Designing a minibinder against Dps

The target is the bacterial non-specific DNA-binding protein Dps.

Target sequence: MKTPNIGISAENRQAIADQLSKILADEFVLYSRTLNFHWNIEGPDFYSVHLYLETLYQEQQVVVDTVAEKIRAIGHYVPATLKDYSQLTHLTEKTKGKNDSQSIFAELLEDHESIIVFLREEIKPIADKWKADGISDYITGLMEQHEKTAWMLRSHLK

Starting binder sequence: GAEREAFLRRVLRRTLRVMDEVMDAYEAAGDDDARRDELLELARELFDIAFRGPSEERLDEVERRLRRIREAAQ

The predicted pose of the binder on its target:
Amino acid sequence: MKTPNIGISAENRQAIADQLSKILADEFVLYSRTLNFHWNIEGPDFYSVHLYLETLYQEQQVVVDTVAEKIRAIGHYVPATLKDYSQLTHLTEKTKGKNDSQSIFAELLEDHESIIVFLREEIKPIADKWKADGISDYITGLMEQHEKTAWMLRSHLK
Amino acid sequence: GAEREAFLRRVLRRTLRVMDEVMDAYEAAGDDDARRDELLELARELFDIAFRGPSEERLDEVERRLRRIREAAQ
Repeated sequence: MKTPNIGISAENRQAIADQLSKILADEFVLYSRTLNFHWNIEGPDFYSVHLYLETLYQEQQVVVDTVAEKIRAIGHYVPATLKDYSQLTHLTEKTKGKNDSQSIFAELLEDHESIIVFLREEIKPIADKWKADGISDYITGLMEQHEKTAWMLRSHLK
Repeated sequence: GAEREAFLRRVLRRTLRVMDEVMDAYEAAGDDDARRDELLELARELFDIAFRGPSEERLDEVERRLRRIREAAQ
């Protein structure tokens, strides 16, 4: 792989790639969990929730690809196996969750909030410590996207 | 049917766009508790539109209320 000459040291590019790989794993696992909920939703609000979850996993596909492309842009291969993602993610996959909309939204809210916390922690180090202001700006926008989804989910639970 | 699904998708897309605007206005309201409370009321209405009573007329009313809130802030 050709070494990028973009004003970020090899050590800093490695640090950024490590954190982006964790973000990628979280986003991929979120995508998988949202697909599970989209496929398995039950209840009187099935149709509306089914369509809403479709909008979510379509957005998540774009996020997954974008994060992977940023890892490539700083000169690193992307971790791309299910085993990699299960080892890197901060998210917990429940095996016996309920499939009603209240339960699904509660689980998704927990996932989105976990991701928000991690992204918030990474914004300043990526910009200030590792000198990747552009990536930090993207991560800020991604965090805001998750905050909007969490707000929608939280509105359901209030 | 195809017409019902198209309607639900259209309402959902609008609802999510308006919810984003409500959230942006909520953050912009700062310490204005009355404005924040009104915006939370709109968020709850948008949720109800999305999942309980989809209606373009209800969305039109929410958008009118949001415009009035935003104009009063200027």

All structures and binding effects described here are inferred by computation, and none has been measured.

Problem 1. How does the mutation F47A, in the binder's second helix, compare with the starting design? Solution. The mutant is a far better predicted binder and becomes the baseline. Phe47 lies against the target's Phe105, Ser155 and His156. Ala47 gives up Phe105 but keeps the others, and the binder's Phe51 now reaches His156 too. The ring at position 47 probably crowds this patch, whereas a methyl group lets the helix settle.

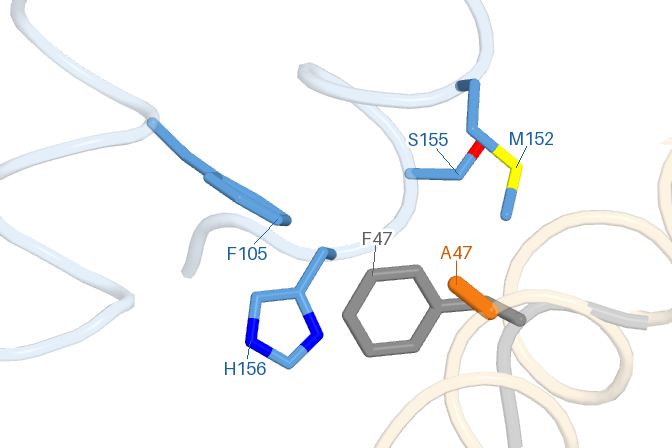
F47A beside target Phe105, Met152, Ser155 and His156, with the old side chain gray, the new one orange and the target's residues blue. Only one of the repeated predictions is pictured each time, with dashes for its possible hydrogen bonds; a bond that most other predictions lack is treated as absent in the text.

Problem 2. What does F51L, a turn farther along that helix, do? Solution. It is predicted to impair binding severely, so Phe51 stays. The phenylalanine nestles among the target's Ser48, Val49, Tyr52, Phe105, Met152 and His156. Leucine retains all but Ser48, and the binder's Arg4 picks up target Tyr47. Although still hydrophobic, leucine probably fills this partly aromatic pocket less well than a broad, flat ring.

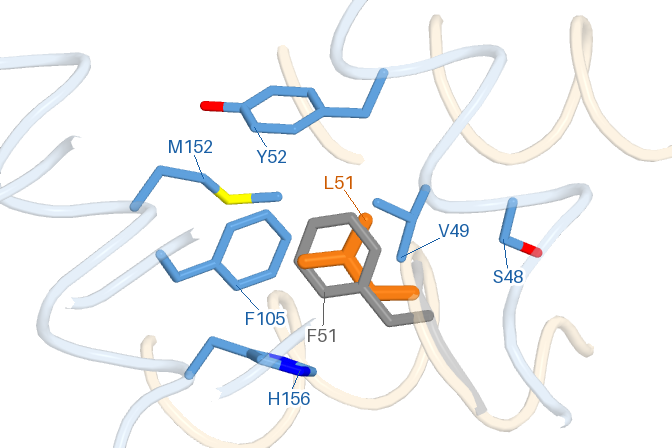
F51L with target Ser48, Val49, Tyr52, Phe105, Met152 and His156.

Problem 3. How does Y26K, in the first helix, fare? Solution. This mutation is expected to reduce affinity and is dropped. Both tyrosine and lysine rest on the target's Trp151, and the mutant adds a contact from binder Val22 to the same tryptophan. The contacts alone do not explain the loss, though a flexible, charged chain may cover the indole less well than a ring does.

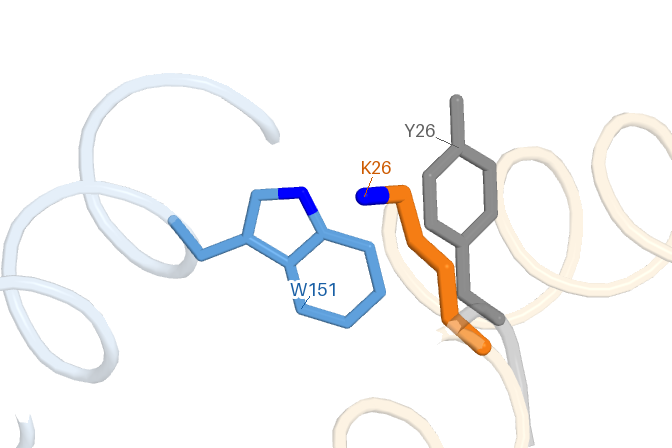
Y26K next to target Trp151.

Problem 4. What follows from making Y26I and L40Q together? Solution. The result is a much poorer predicted binder, and the baseline stands. Ile26 still meets the target's Trp151, but Gln40 only grazes it, where Leu40 had packed against it from the second helix. Losing an aromatic ring and making a nonpolar neighbor polar could both weaken the cover over the tryptophan; their shares cannot be separated.

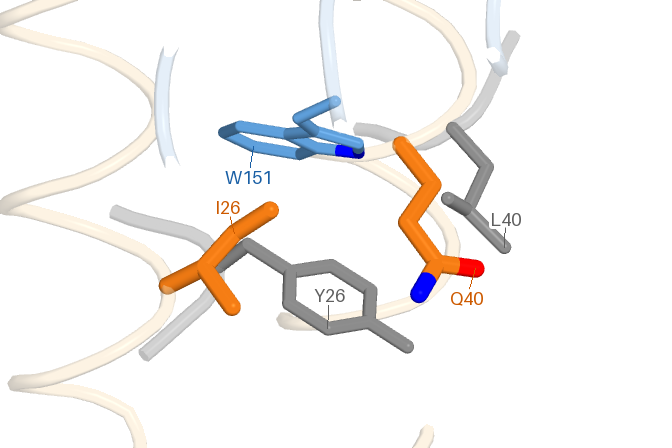
Y26I and L40Q around target Trp151.

Problem 5. What is the effect of L16F, R44E and P54D? Solution. Together they are predicted to diminish binding sharply and are discarded. In the baseline, Leu16 sits against the target's Tyr52 and Met152, Arg44 just brushes target Ser155, and Pro54, in a loop, has no lasting contact. The mutant cannot be placed reliably on the target. Crowding by Phe16 is plausible, but so is an effect of the new acidic residues.

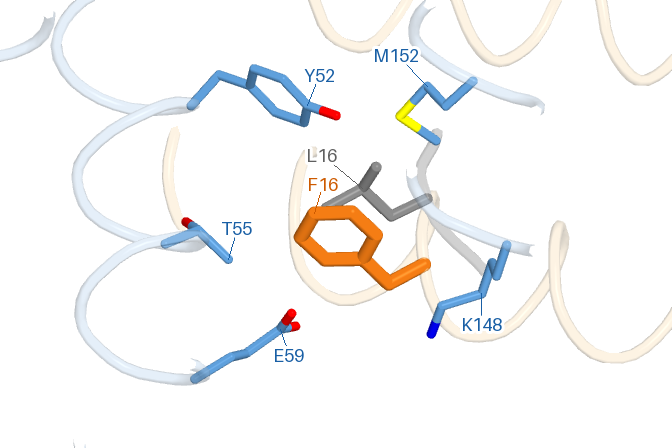
L16F with target Tyr52, Thr55, Glu59, Lys148 and Met152.

Problem 6. And if L16F comes with R44Y and A50K instead? Solution. This set is expected to reduce affinity greatly, so none of it is kept. Besides changing Leu16 and the peripheral Arg44, it puts a long, charged chain on position 50, whose backbone hydrogen-bonds to the target's Ser48 in the baseline. The mutant's placement is again uncertain. Suspicion falls on L16F, shared with the previous mutant, but it is never tested alone.

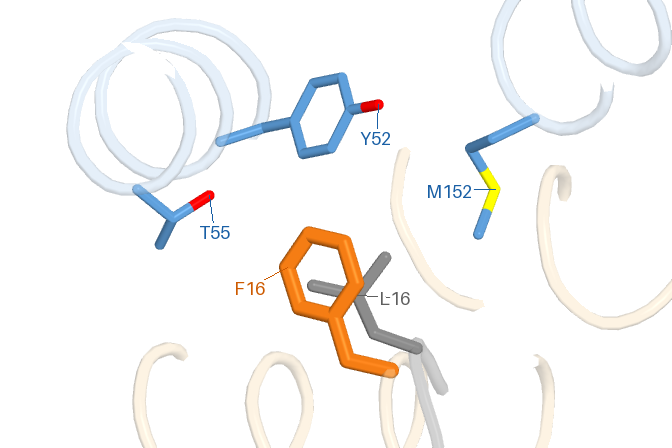
L16F near target Tyr52, Thr55 and Met152.

Problem 7. How do T15V and R52G affect the design? Solution. The pair is predicted to improve binding, and this mutant becomes the baseline. Thr15, in the first helix, hardly reaches the target's Met152, while Val15 packs against it. Replacing a hydroxyl with a methyl should suit that nonpolar neighbor. Binder position 52 has no consistent target contact as either arginine or glycine, but an indirect contribution cannot be excluded.

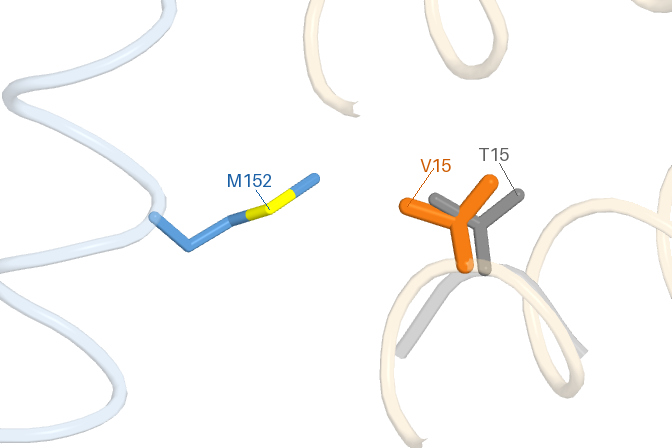
T15V beside target Met152.

Problem 8. What does F51L do on this new baseline? Solution. Once more the mutant is a far poorer predicted binder, and Phe51 is retained. Leucine again loses the target's Ser48 while touching the rest of the pocket. Target Met152 also gains contact with binder Ala47 and loses it with binder Val15. The same result in two backgrounds supports the inference that this pocket prefers the ring's size and shape.

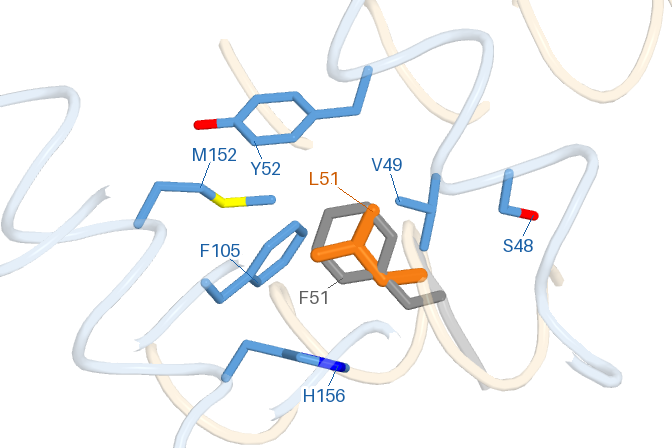
F51L among target Ser48, Val49, Tyr52, Phe105, Met152 and His156.

Problem 9. What happens with D20S, M23F and A43G? Solution. The combination is expected to enhance affinity, and all three mutations enter the baseline. Ser20 replaces the aspartate's salt bridge to target Lys148 with a hydrogen bond, while binder Asp24 forms a salt bridge to that lysine, though it also nears the like-charged target Glu144. Phe23 keeps the methionine's contacts with target Glu147, Lys148 and Trp151, perhaps covering them better with its ring. Gly43 only skims target Trp151 and Ser155, whereas Ala43 packed on the tryptophan, which binder Val22 now contacts. No single mutation can be credited.

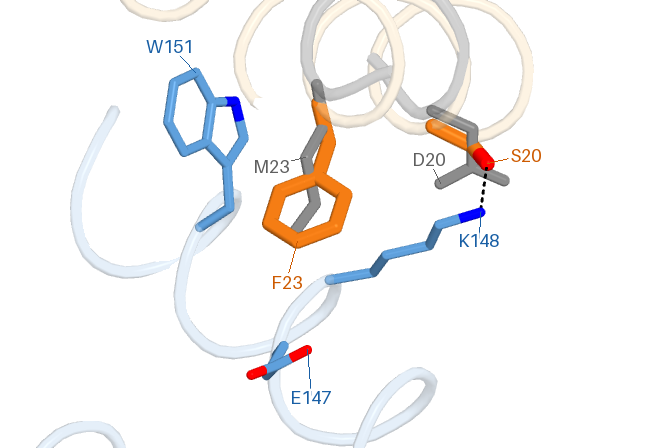
M23F and D20S with target Glu147, Lys148 and Trp151.

Problem 10. How does the first-helix pair M19I and E27D compare? Solution. It is predicted to diminish binding and is not adopted. Ile19 touches the target's Trp151 and Met152 as methionine does, but binder Leu16 trades target Met152 for Thr55. Asp27 withdraws from the target's Glu144 and Glu147, which should ease the repulsion Glu27 faces. That makes the stiffer, branched isoleucine the likelier cause, although it is not isolated.

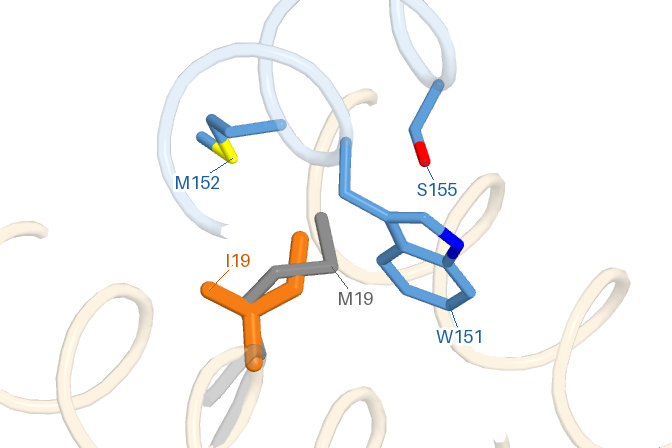
M19I with target Trp151, Met152 and Ser155.

Problem 11. What comes of L12Y, R44M and F51H? Solution. They are predicted to impair binding heavily, leaving the baseline unchanged. No dependable binding arrangement emerges. Leu12 normally lies on the target's Leu51 and Tyr52, where tyrosine may be too bulky, and histidine offers the pocket around binder Phe51 a smaller, more polar ring. Arg44 has little contact to lose, but any of the three could contribute.

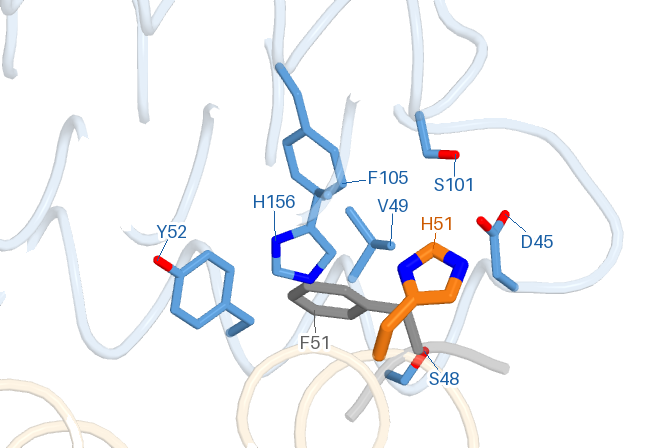
F51H with target Asp45, Ser48, Val49, Tyr52, Ser101, Phe105 and His156.

Problem 12. How does a mutant carrying L8R, L16E and F51Q fare? Solution. It is a much poorer predicted binder and is set aside. The baseline has Leu8 against target Leu51, Leu16 against target Tyr52 and Met152, and Phe51 in its pocket. All become charged or polar, and the model no longer settles on a trustworthy pose. Burying such groups against nonpolar surfaces probably costs too much hydration.

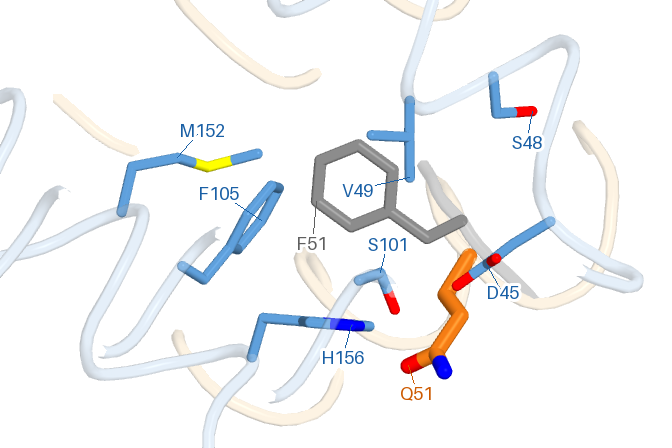
F51Q, with the mutant laid onto the earlier design's pose, near target Asp45, Ser48, Val49, Ser101, Phe105, Met152 and His156.

Problem 13. What is the result of F23A with A47Y? Solution. A large reduction in affinity is expected, and neither mutation is kept. Ala23 still touches target Trp151 but loses Glu147 and Lys148. Tyr47 reaches target Phe105 and hydrogen-bonds to Gln102, yet binder Phe51 loses target His156, a contact it also lacked when position 47 held phenylalanine. Renewed crowding at 47 and missing bulk at 23 may both matter.

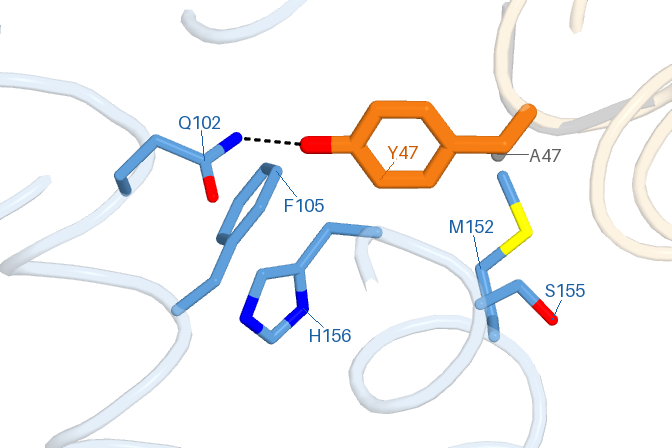
A47Y with target Gln102, Phe105, Met152, Ser155 and His156.

Problem 14. What about A47V alone? Solution. It is predicted to impair binding, so Ala47 remains. Valine adds target Met152 to the contacts with Ser155 and His156. In the first helix, however, Val15 loses target Met152 and Val22 loses target Trp151, while Leu16 gains target Thr55. Even this modest enlargement seems to nudge the binder out of position, consistent with the larger residues tried here.

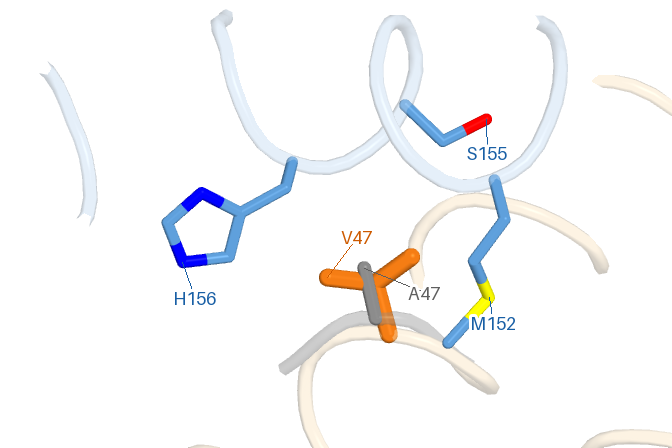
A47V beside target Met152, Ser155 and His156.

Problem 15. How do M19V and L40A change matters? Solution. The mutant is a poorer predicted binder and is not carried forward. Val19 keeps the target's Trp151 and Met152, but Ala40 scarcely reaches the tryptophan that Leu40 covered. Binder Val15 and Leu16 both lose target Met152, with Leu16 gaining Thr55. Leu16 shifts the same way in the Ile19 mutant, hinting that branched residues at 19 disturb the packing, though the shortening at 40 may also count.

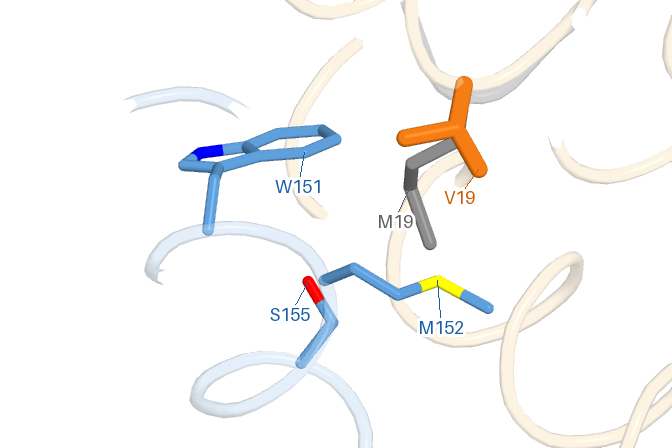
M19V with target Trp151, Met152 and Ser155.

Problem 16. What do Y26L and F51N do together? Solution. They are predicted to diminish binding drastically, and the baseline is kept. The mutations remove the ring resting on target Trp151 and the ring in the pocket by target Tyr52 and Phe105, and the resulting complex is too uncertain to read contacts from. A small, polar asparagine probably suits that pocket badly, but Leu26 may share responsibility.

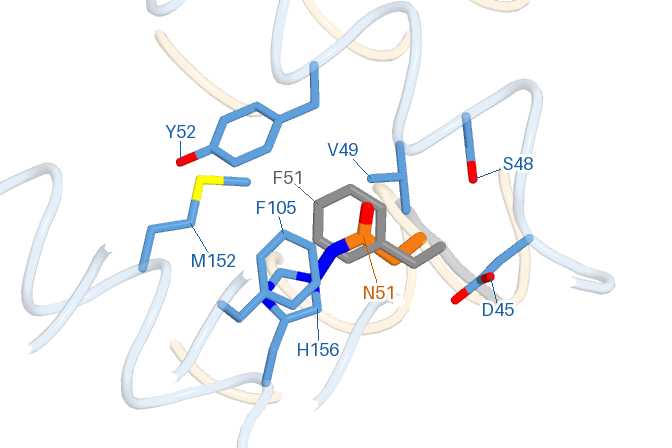
F51N with target Asp45, Ser48, Val49, Tyr52, Phe105, Met152 and His156.

The best design overall is mutant 9, which carries T15V, D20S, M23F, A43G, F47A and R52G. It is a far better predicted binder than the starting design, and its interface is modelled with confidence.

Final binder sequence: GAEREAFLRRVLRRVLRVMSEVFDAYEAAGDDDARRDELLELGRELADIAFGGPSEERLDEVERRLRRIREAAQ

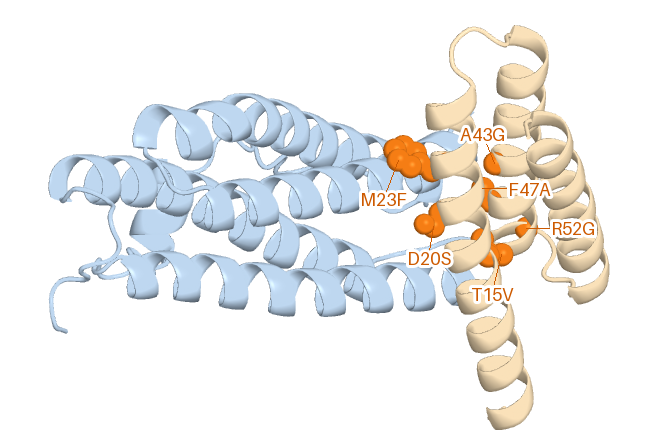
The whole final complex, with the target pale blue, the binder pale orange and side chains that differ from the start as orange spheres.

For this target, the predictions favor a largely nonpolar face spread over two binder helices. The clearest preferences are for Phe51 in the pocket lined by the target's Val49, Tyr52, Phe105, Met152 and His156, and for a small Ala47 beside it, facing target Ser155 and His156. Around target Trp151 they favor Tyr26 and, on evidence from combined mutations, an unbranched Met19, an aromatic Phe23 and a nonpolar Leu40. Binder Leu8, Leu12, Val15 and Leu16 extend aliphatic cover across the target's Leu51, Tyr52 and Met152.

Polar contacts complete the modelled interface: binder Arg9 pairs with target Glu54, Ser20 and Asp24 engage target Lys148, and the backbone of Ala50 bonds to target Ser48. The predictions argue against enlarging position 47, replacing the rings at 26 and 51 with the residues tried and, less certainly, putting bulkier or charged residues in the leucine strip.